Scientist: The target is the PEP-utilising enzyme C-terminal domain-containing protein from Candidatus Bathyarchaeota archaeon.

Target sequence: MMLPFVRTLEDFRNAKKIMEEEGLKRGPDFKLWIMCEVPATVLLIDKFVQEGIDGISFGTNDLTMLILGIDRDDASIQEIYDERNLAVLRAMSHVIRVCRENGVTTSICGQAPSNYPEVVEFLVREGAVSMSVNPDKVIETKQLVAGIEQKLILEGMRRMRENNGDPGVFQPRWPK

Starting minibinder sequence: GIETYVTAEAKSEEAIREALRLLGVDPDDVDIDGVESATLYVSASDDRKLILVYDGREVTLRR

This is the structural model for those sequences.
Amino acid sequence: MMLPFVRTLEDFRNAKKIMEEEGLKRGPDFKLWIMCEVPATVLLIDKFVQEGIDGISFGTNDLTMLILGIDRDDASIQEIYDERNLAVLRAMSHVIRVCRENGVTTSICGQAPSNYPEVVEFLVREGAVSMSVNPDKVIETKQLVAGIEQKLILEGMRRMRENNGDPGVFQPRWPK
Amino acid sequence: GIETYVTAEAKSEEAIREALRLLGVDPDDVDIDGVESATLYVSASDDRKLILVYDGREVTLRR
């Protein structure tokens, strides 16, 4: 189950209560996801994780507009709108890291991974679990992800050699 | 282990068949007749693994 446009903890708790009254409870057969499409969800991510979610998916279109304060009627949207904006990337980075530390799955919906290889690299480096692309981009994106993962491994091996042979903690992007 | 996935949605039986062909899977090997929507999960770390999710079913395919 994916709850769209979750704004407040109270709304989330009320939605959960309704689902539980209807017999829908988190477990092996029922997973609870929320969309991250408003800044409130970013700022409260630790609290949503504490309430109990299995996954979160970024709605990057709405998230970008709301972080940048873009009104749909604003004539300047073409000039300002950019899903690669540092504020948007930092918001996603924060959510991905909090979720990863707590065993919550992160995913991205929308066009950004299809349109921007640099967004794919960002998501891989941050540890997002999945990313949605157009079907004709799947093979290309898979190859890009694999290449980035190998680059990260080689970067870790180089750091190990520069640390005078100390094996140190080599941290691939995926959890152990 | 944890795997990174690249995902895609296909919103018709024809789109599902085309996506499977692009990924090297014969669509006739999968029971998708009359399926109107599916999500494909392609593992970045396992070149041969494809997961197809539709109508609440999960089917793992290997090419």
């Amino acid at each position: 189950m994916m709850l769209p446009f979750v704004r407040t903890l109270e709304d989330f708790r009320n939605a959960k209560k309704i689902m539980e009254e209807e017999g829908l409870k988190r477990g092996p057969d029922f997973k609870l996801w929320i969309m991250c499409e408003v800044p409130a969800t970013v700022l409260l991510i630790d609290k949503f994780v504490q309430e109990g979610i299995d996954g979160i998916s970024f709605g990057t279109n709405d998230l970008t507009m709301l972080i940048l304060g873009i009104d749909r009627d604003d004539a300047s949207i073409q000039e300002i709108y950019d899903e690669r904006n540092l504020a948007v990337l930092r918001a996603m980075s924060h959510v991905i890291r909090v979720c990863r530390e707590n065993g919550v799955t992160t995913s991205i919906c929308g066009q950004a991974p299809s349109n921007y290889p640099e967004v794919v690299e960002f998501l891989v480096r941050e540890g997002a679990v999945s990313m949605s692309v157009n079907p004709d981009k799947v093979i290309e994106t898979k190859q890009l992800v694999a290449g980035i993962e190998q680059k990260l491994i080689l970067e870790g091996m180089r750091r190990m050699r520069e640390n005078n042979g100390d094996p140190g903690v080599f941290q691939p992007r995926w959890p152990k | 282990g944890i795997e990174t996935y690249v995902t895609a949605e296909a919103k018709s039986e024809e789109a599902i068949r085309e996506a499977l062909r692009l990924l090297g899977v014969d669509p006739d090997d999968v029971d998708i007749d009359g399926v109107e929507s599916a999500t494909l999960y392609v593992s970045a770390s396992d070149d041969r693994k494809l997961i197809l999710v539709y109508d609440g079913r999960e089917v793992t395919l290997r090419r």

Colleague: All the structures and outcomes we discuss are computed by a structural model, and none has been verified by measurement.

Scientist: What do the binder mutations T7Y and L23F do in the first round?

Colleague: Their predicted effect is neutral. Tyr7 keeps the backbone pairing with the target's Met131 and Val133, lies along target residues 130 to 132 and hydrogen-bonds to the target's Ser107, but loses threonine's additional bond to the Met131 backbone. Phe23 retains the target's Ile139 while giving up Val138. The gains and losses may cancel, and the starting design remains the current lead.

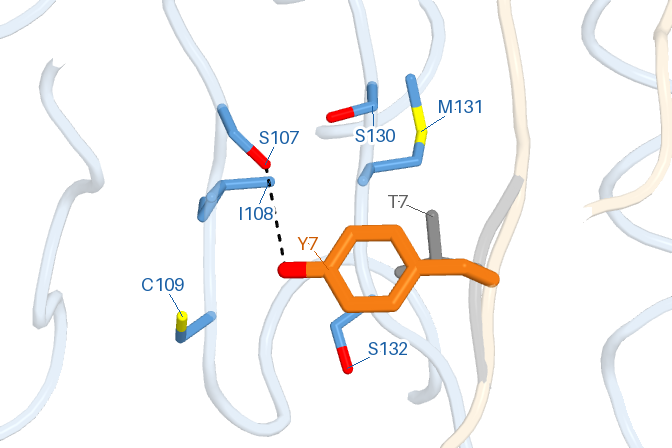
T7Y near the target's Ser107, Ser130, Met131 and Ser132, with the old side chain gray, the new one orange and target residues blue. Each close-up shows one of several predicted models, with close polar atoms joined by dashes; the text goes by what most predictions agree on, which may be fewer bonds.

Scientist: What about I2K with L22F?

Colleague: The pair is computed to make little difference. Lys2 loses isoleucine's contact with the target's Pro175, while Phe22, on the binder's helix, rests against the target's Ile139, which leucine only grazed. One nonpolar contact is traded for another, and neither mutation is kept.

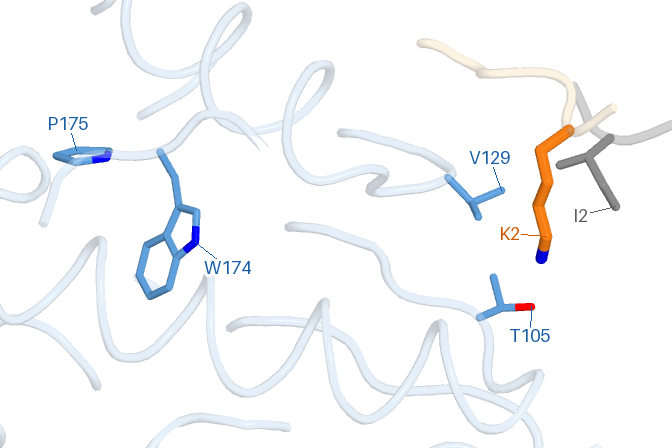
I2K with the target's Thr105, Val129, Trp174 and Pro175.

Scientist: And E3A alone?

Colleague: Predicted stability is essentially unchanged. Glutamate and alanine at this loop position both just brush the target's Val129, so the acidic side chain seems to contribute little. The current lead keeps Glu3.

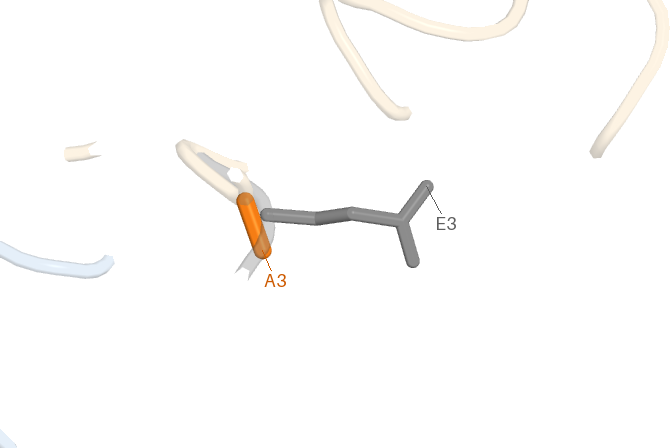
E3A, with no target residue close enough to be drawn.

Scientist: How does A10L fare?

Colleague: It is predicted to stabilize the complex. Ala10, on the binder's first strand, has no lasting contact with the target, whereas leucine reaches the target's Pro135. A proline ring offers a nonpolar surface, and covering it with a longer hydrophobic side chain probably explains the gain. This becomes the current lead.

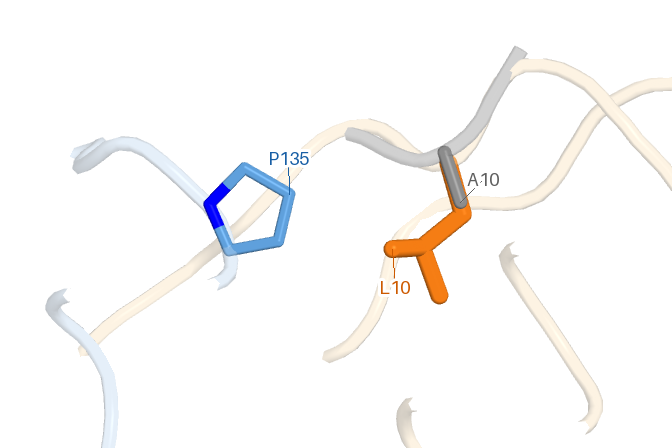
A10L beside the target's Pro135.

Scientist: What happens with L22R and S43P?

Colleague: The predicted effect is positive, and both are carried forward. Arg22 skirts the target's Pro135, Asp136 and Ile139, where its charge could complement the aspartate. Pro43, like serine, hardly meets the target's Lys142, but the neighboring binder residue Ala44 gains a backbone hydrogen bond to that lysine, perhaps because proline restricts the local backbone. The binder's Val6 loses contact with the target's Val133. I can't divide the credit between the mutations.

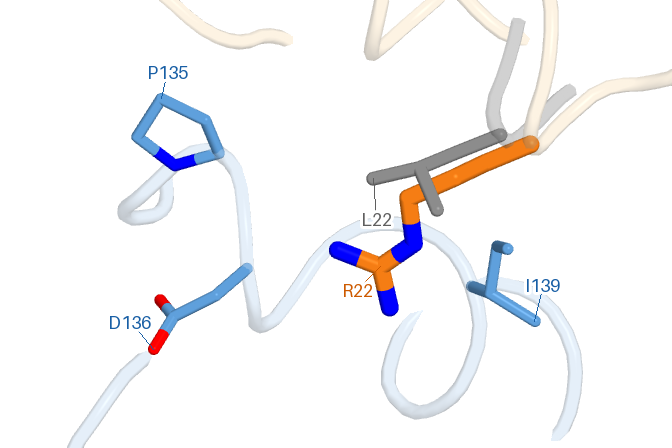
L22R with the target's Pro135, Asp136 and Ile139.

Scientist: The next round combines E3Y, T7W and A44Y.

Colleague: That is computed to be strongly unfavorable, and the model cannot place the binder reliably. In the current lead, Thr7 pairs with the target's strand, and Ala44 sits against the target's Val145 while bonding to Lys142. Large aromatic rings might crowd these positions, but without dependable new contacts that is a guess. We keep none of them.

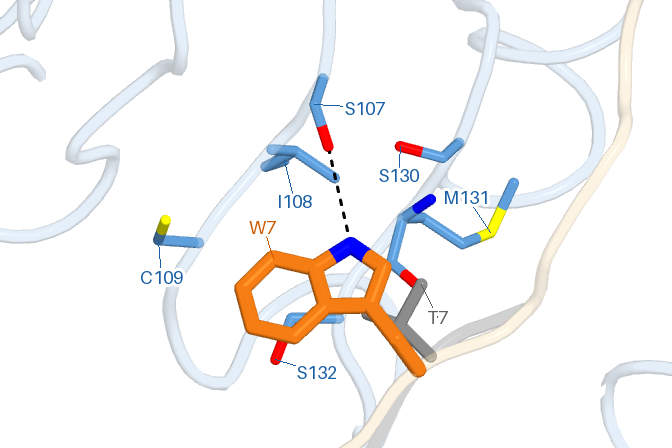
T7W with the target's Ser107, Ile108, Cys109, Ser130, Met131 and Ser132.

Scientist: What about E3Y together with V6A and R22K?

Colleague: These are predicted to destabilize the complex greatly, so the current lead stands. The binder's Val6 nestles among the target's Val138, Thr141 and Lys142, and the shorter alanine no longer reaches Val138. Lys22 only grazes the target's Ile139, Tyr3 remains peripheral, and the binder's Thr7 loses its additional bond to the target's Met131 backbone. Underfilling the site around position 6 is a plausible cause, though it isn't isolated.

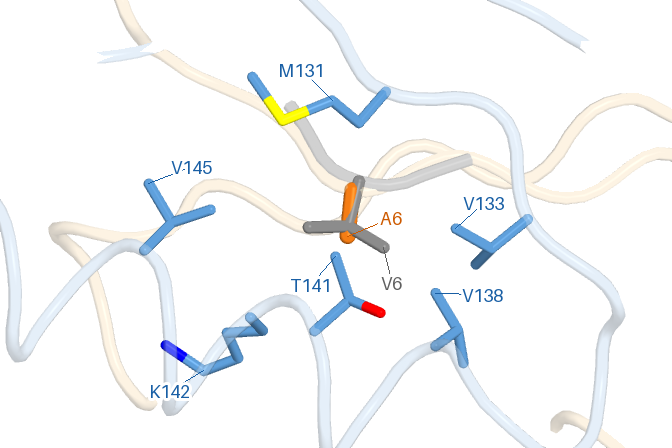
V6A among the target's Met131, Val133, Val138, Thr141, Lys142 and Val145.

Scientist: How do T4L, Y5W and A8S work out?

Colleague: Their predicted effect is negative. Leu4 adds nonpolar contacts with the target's Val124 and Met131 but gives up threonine's hydrogen bond to Glu149. Trp5 keeps the backbone pairing yet loses the target's Ser130. Ser8 swaps contact with the target's Pro135 for a bond to the Val133 backbone, and the binder's Ala44 loses its bond to the target's Lys142. The losses apparently outweigh the gains, and the set is dropped.

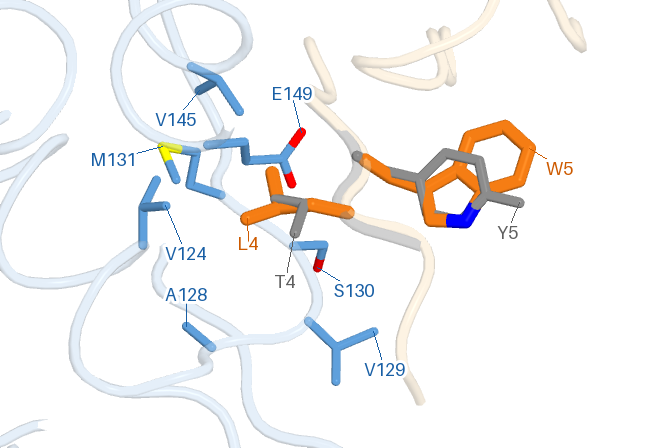
T4L and Y5W with the target's Val124, Val129, Ser130, Met131, Val145 and Glu149.

Scientist: And T4R, V6I and T7V?

Colleague: Together they are computed to be neutral. Arg4 forms a salt bridge with the target's Glu149 and bonds to the backbone of Val124 and Ala128, but leaves Val145. Ile6 touches the same target residues as valine, and Val7 preserves the strand pairing. All three first-strand-region changes are accommodated, and the branched side chains at 6 and 7 suit a strand, but the extra polar bonds bring no net gain. The current lead stays.

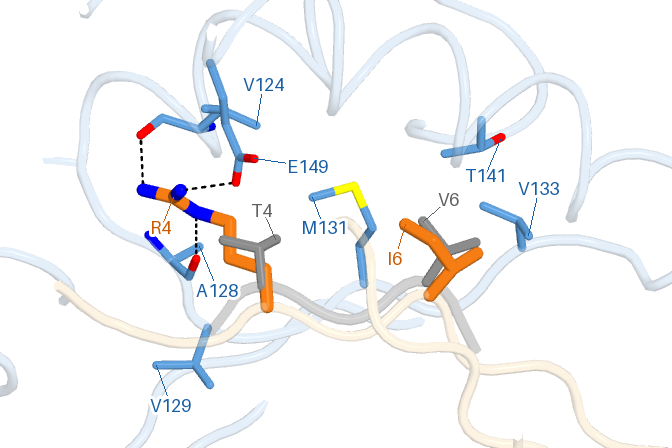
T4R and V6I with the target's Val124, Ala128, Val129, Val133, Thr141 and Glu149.

Scientist: What does Y5T do by itself?

Colleague: It is computed to be unfavorable. Thr5 still pairs with the target's Val129 and Met131 and touches Ser130, but the binder shifts. Despite some new contacts, the binder's Leu10 comes off the target's Pro135, and its Leu23 comes off the target's Ile139. Tyrosine may help set the binder's position in a way its direct contacts don't reveal, and it stays.

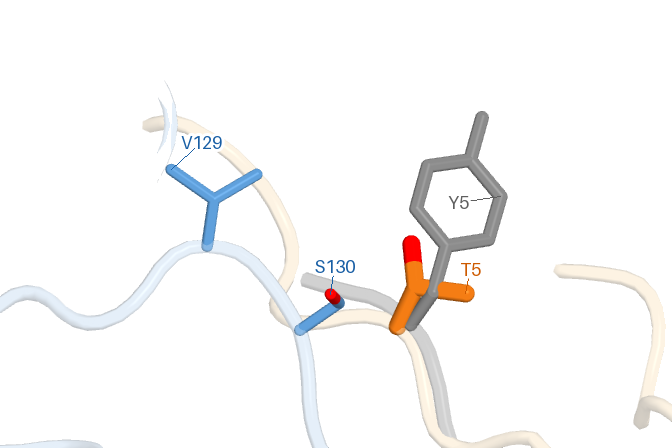
Y5T beside the target's Val129 and Ser130.

Scientist: Next are I2L, L40K and D47E.

Colleague: The predicted effect is strongly negative, with no trustworthy arrangement of the complex, so they are discarded. In the current lead, Ile2 touches the target's Val129 and Asp47 forms a salt bridge with the target's Lys142. Glutamate might alter that bridge's geometry. Leu40 has no steady target contact, so a charge there could instead disturb the binder's own fold.

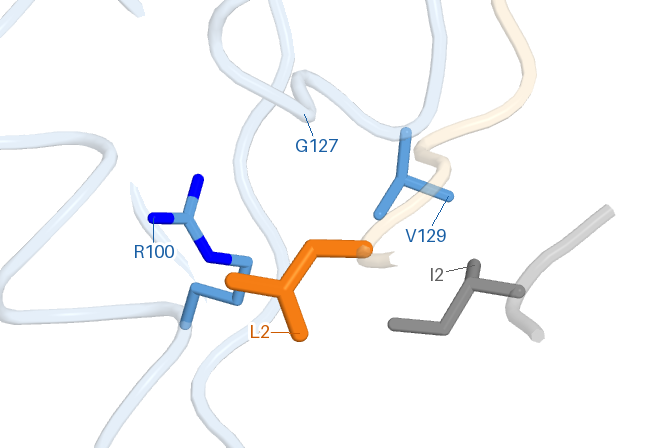
I2L laid onto the earlier design's pose, with the target's Arg100, Gly127 and Val129.

Scientist: What about V42I alone?

Colleague: It is predicted to destabilize the complex. Both side chains, on the binder's second strand, lie against the target's Val138 and Lys142, so the contacts don't explain the result. There may simply be too little room for another methyl group. We retain Val42.

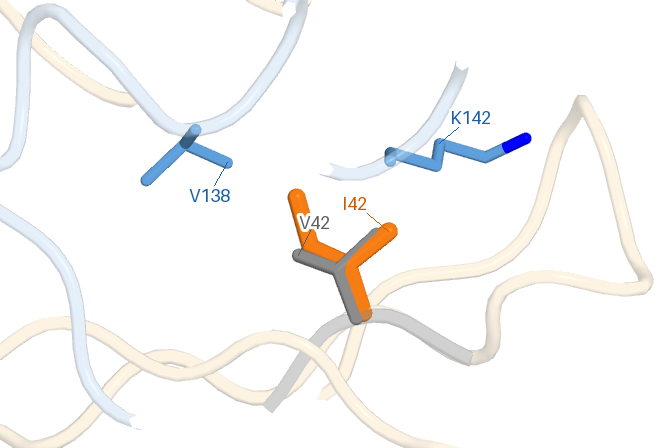
V42I against the target's Val138 and Lys142.

Scientist: How about T7V, A8G and A44S?

Colleague: That combination is computed to be highly unfavorable, and the binder's placement becomes uncertain. Val7 was tolerated earlier, which points tentatively to the other two. Gly8 removes the methyl group that meets the target's Pro135 and makes the strand more flexible, while Ser44 puts a hydroxyl where alanine meets the target's nonpolar Val145. The current lead is unchanged.

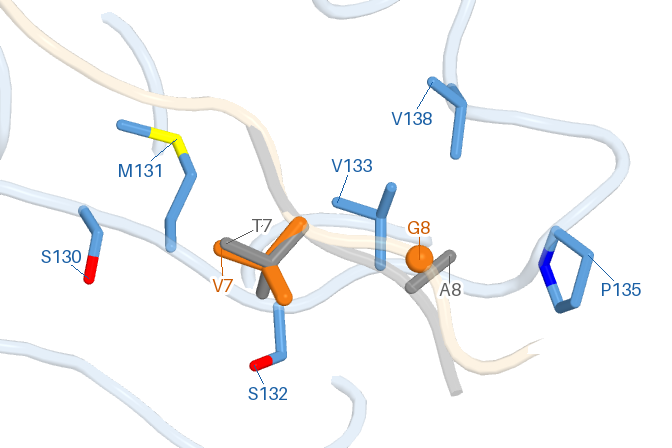
T7V and A8G with the target's Ser130, Met131, Ser132, Val133, Pro135 and Val138.

Scientist: And T7Q with R22L?

Colleague: The predicted effect is negative, so neither is adopted. Gln7 keeps the strand pairing and bonds to the target's Ser130, but lacks threonine's additional bond to the Met131 backbone. Restoring Leu22 removes the positive charge near the target's Asp136, leaving a glancing contact with Ile139. This fits a useful role for arginine without establishing one.

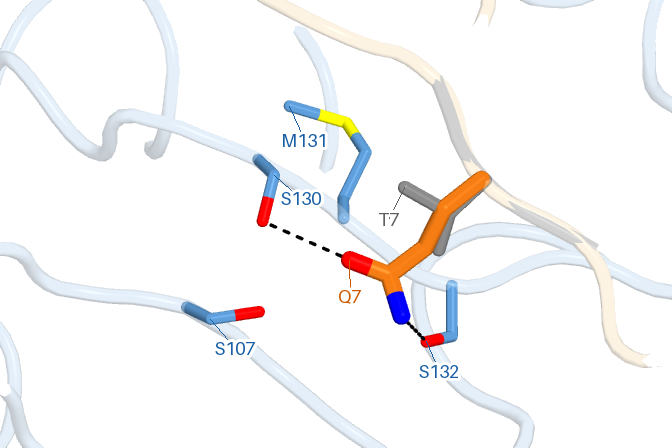
T7Q with the target's Ser107, Ser130, Met131 and Ser132.

Scientist: What comes of A8E, A44G and D46S?

Colleague: They are predicted to destabilize the complex severely, leaving no reliable model of the interface. Glu8 would put a charge where alanine meets the target's Pro135, Gly44 would strip the side chain that touches the target's Val145, and Ser46 would remove a negative charge near the target's Lys142. Any of these could contribute, and all are dropped.

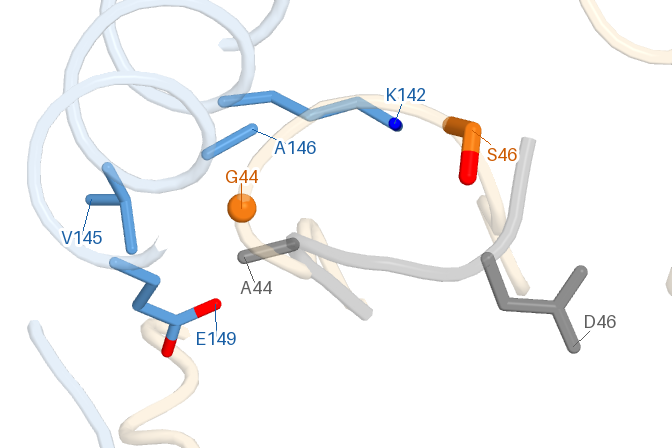
A44G and D46S laid onto the earlier design's pose, with the target's Lys142, Val145, Ala146 and Glu149.

Scientist: Now V6L, E9R and L40K?

Colleague: Their predicted effect is strongly negative, and the binder has no well-defined position. Leucine branches differently from valine or isoleucine and may fit poorly among the target's Val138, Thr141 and Lys142. Arg9 reverses a charge at the fringe of the target's Pro135. L40K also appeared in an earlier large loss, making it a suspect, though never a lone one. We stay with the current lead.

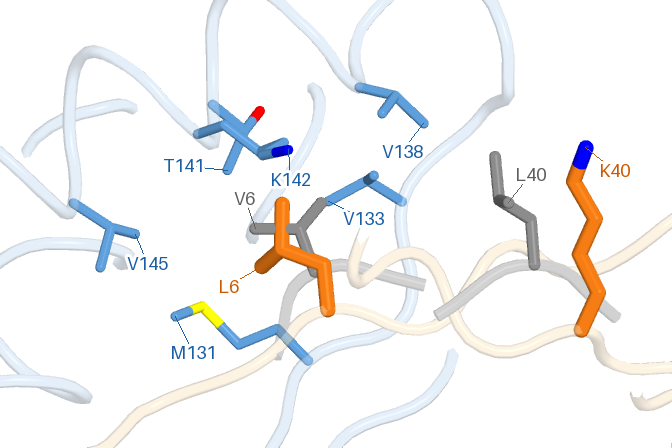
V6L and L40K with the target's Met131, Val133, Val138, Thr141, Lys142 and Val145.

Scientist: What do I2P, T4I and L50V do?

Colleague: They are computed to be favorable and give us a new current lead. Ile4 gives up the hydrogen bond to the target's Glu149 but touches Val124 as well as Val145, a good chemical match for a hydrophobic side chain. Pro2 maintains contact with the target's Val129, and Val50 makes no steady target contact. Ile4 is a tempting explanation, but leucine reached those valines too in an unfavorable combination, so its shape or the accompanying mutations may matter.

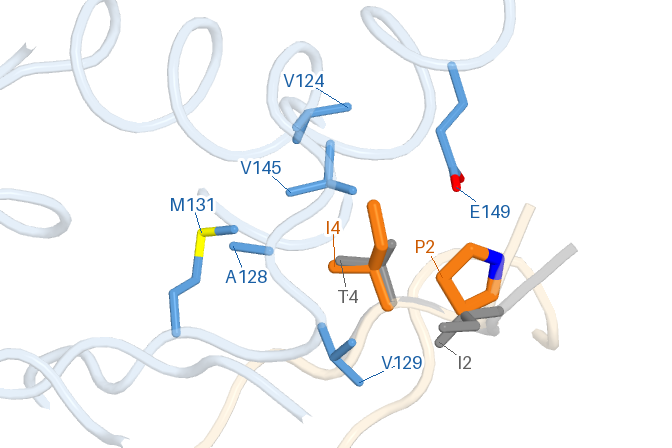
T4I and I2P with the target's Val124, Ala128, Val129, Met131, Val145 and Glu149.

Scientist: And E9D, V25Y and R48N?

Colleague: This set is predicted to stabilize the complex, and it is kept. Asp9 only skims the target's Pro135, as glutamate did, and neither Tyr25 nor Asn48 holds a target contact. Elsewhere, the binder's Ser45 gains a hydrogen bond to the target's Glu149. The mutated residues' own contacts don't explain the gain, which may come from an adjustment of the binder's loops.

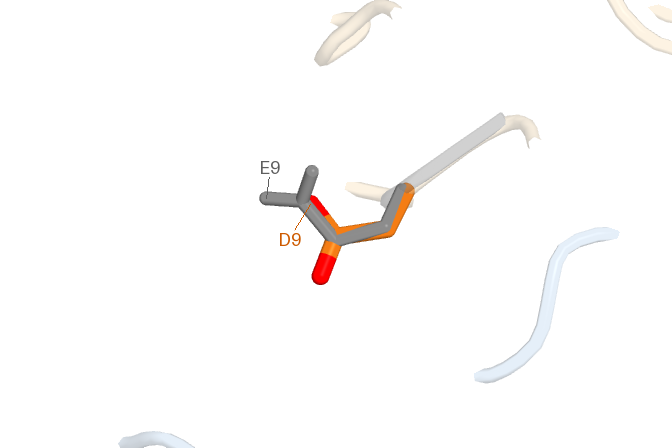
E9D, with no target residue close enough to be drawn.

Scientist: Which design is best overall?

Colleague: That last one, whose predicted interface is confident and far more favorable than the start's. It carries I2P, T4I, E9D, A10L, L22R, V25Y, S43P, R48N and L50V.

Final sequence: GPEIYVTADLKSEEAIREALRRLGYDPDDVDIDGVESATLYVPASDDNKVILVYDGREVTLRR

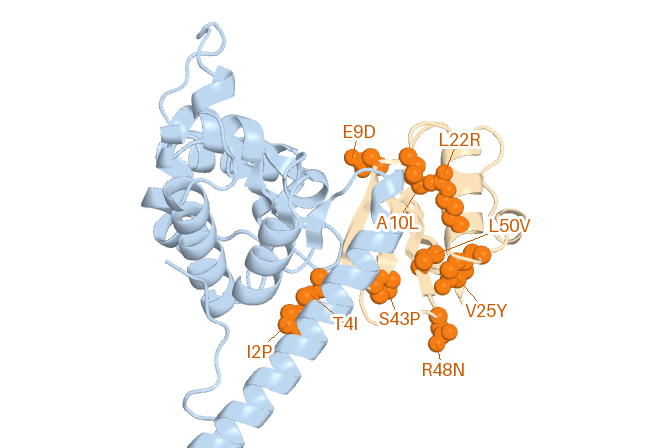
The whole final complex, with the target pale blue, the binder pale orange and side chains that differ from the start as orange spheres.

Scientist: So what does this target want from a binder?

Colleague: The predictions favor a strand whose positions 5 and 7 pair through the backbone with the target's Val129, Met131 and Val133, with tyrosine at 5 and some freedom at 7. They favor fitted nonpolar side chains around it: isoleucine at 4 against the target's Val124 and Val145, valines at 6 and 42 against Val138, alanine at 8 and leucine at 10 on Pro135, and leucine at 23 on Ile139. On the polar side, the binder's Pro43 and Ala44 backbones and its Asp47 engage the target's Lys142, and its Ser45 bonds to the target's Glu149.

They argue against threonine at 5 and isoleucine at 42, each unfavorable alone. With less certainty, because these changes came in combinations, they also disfavor alanine or leucine at 6, lysine at 40, and replacing the small alanines at 8 and 44.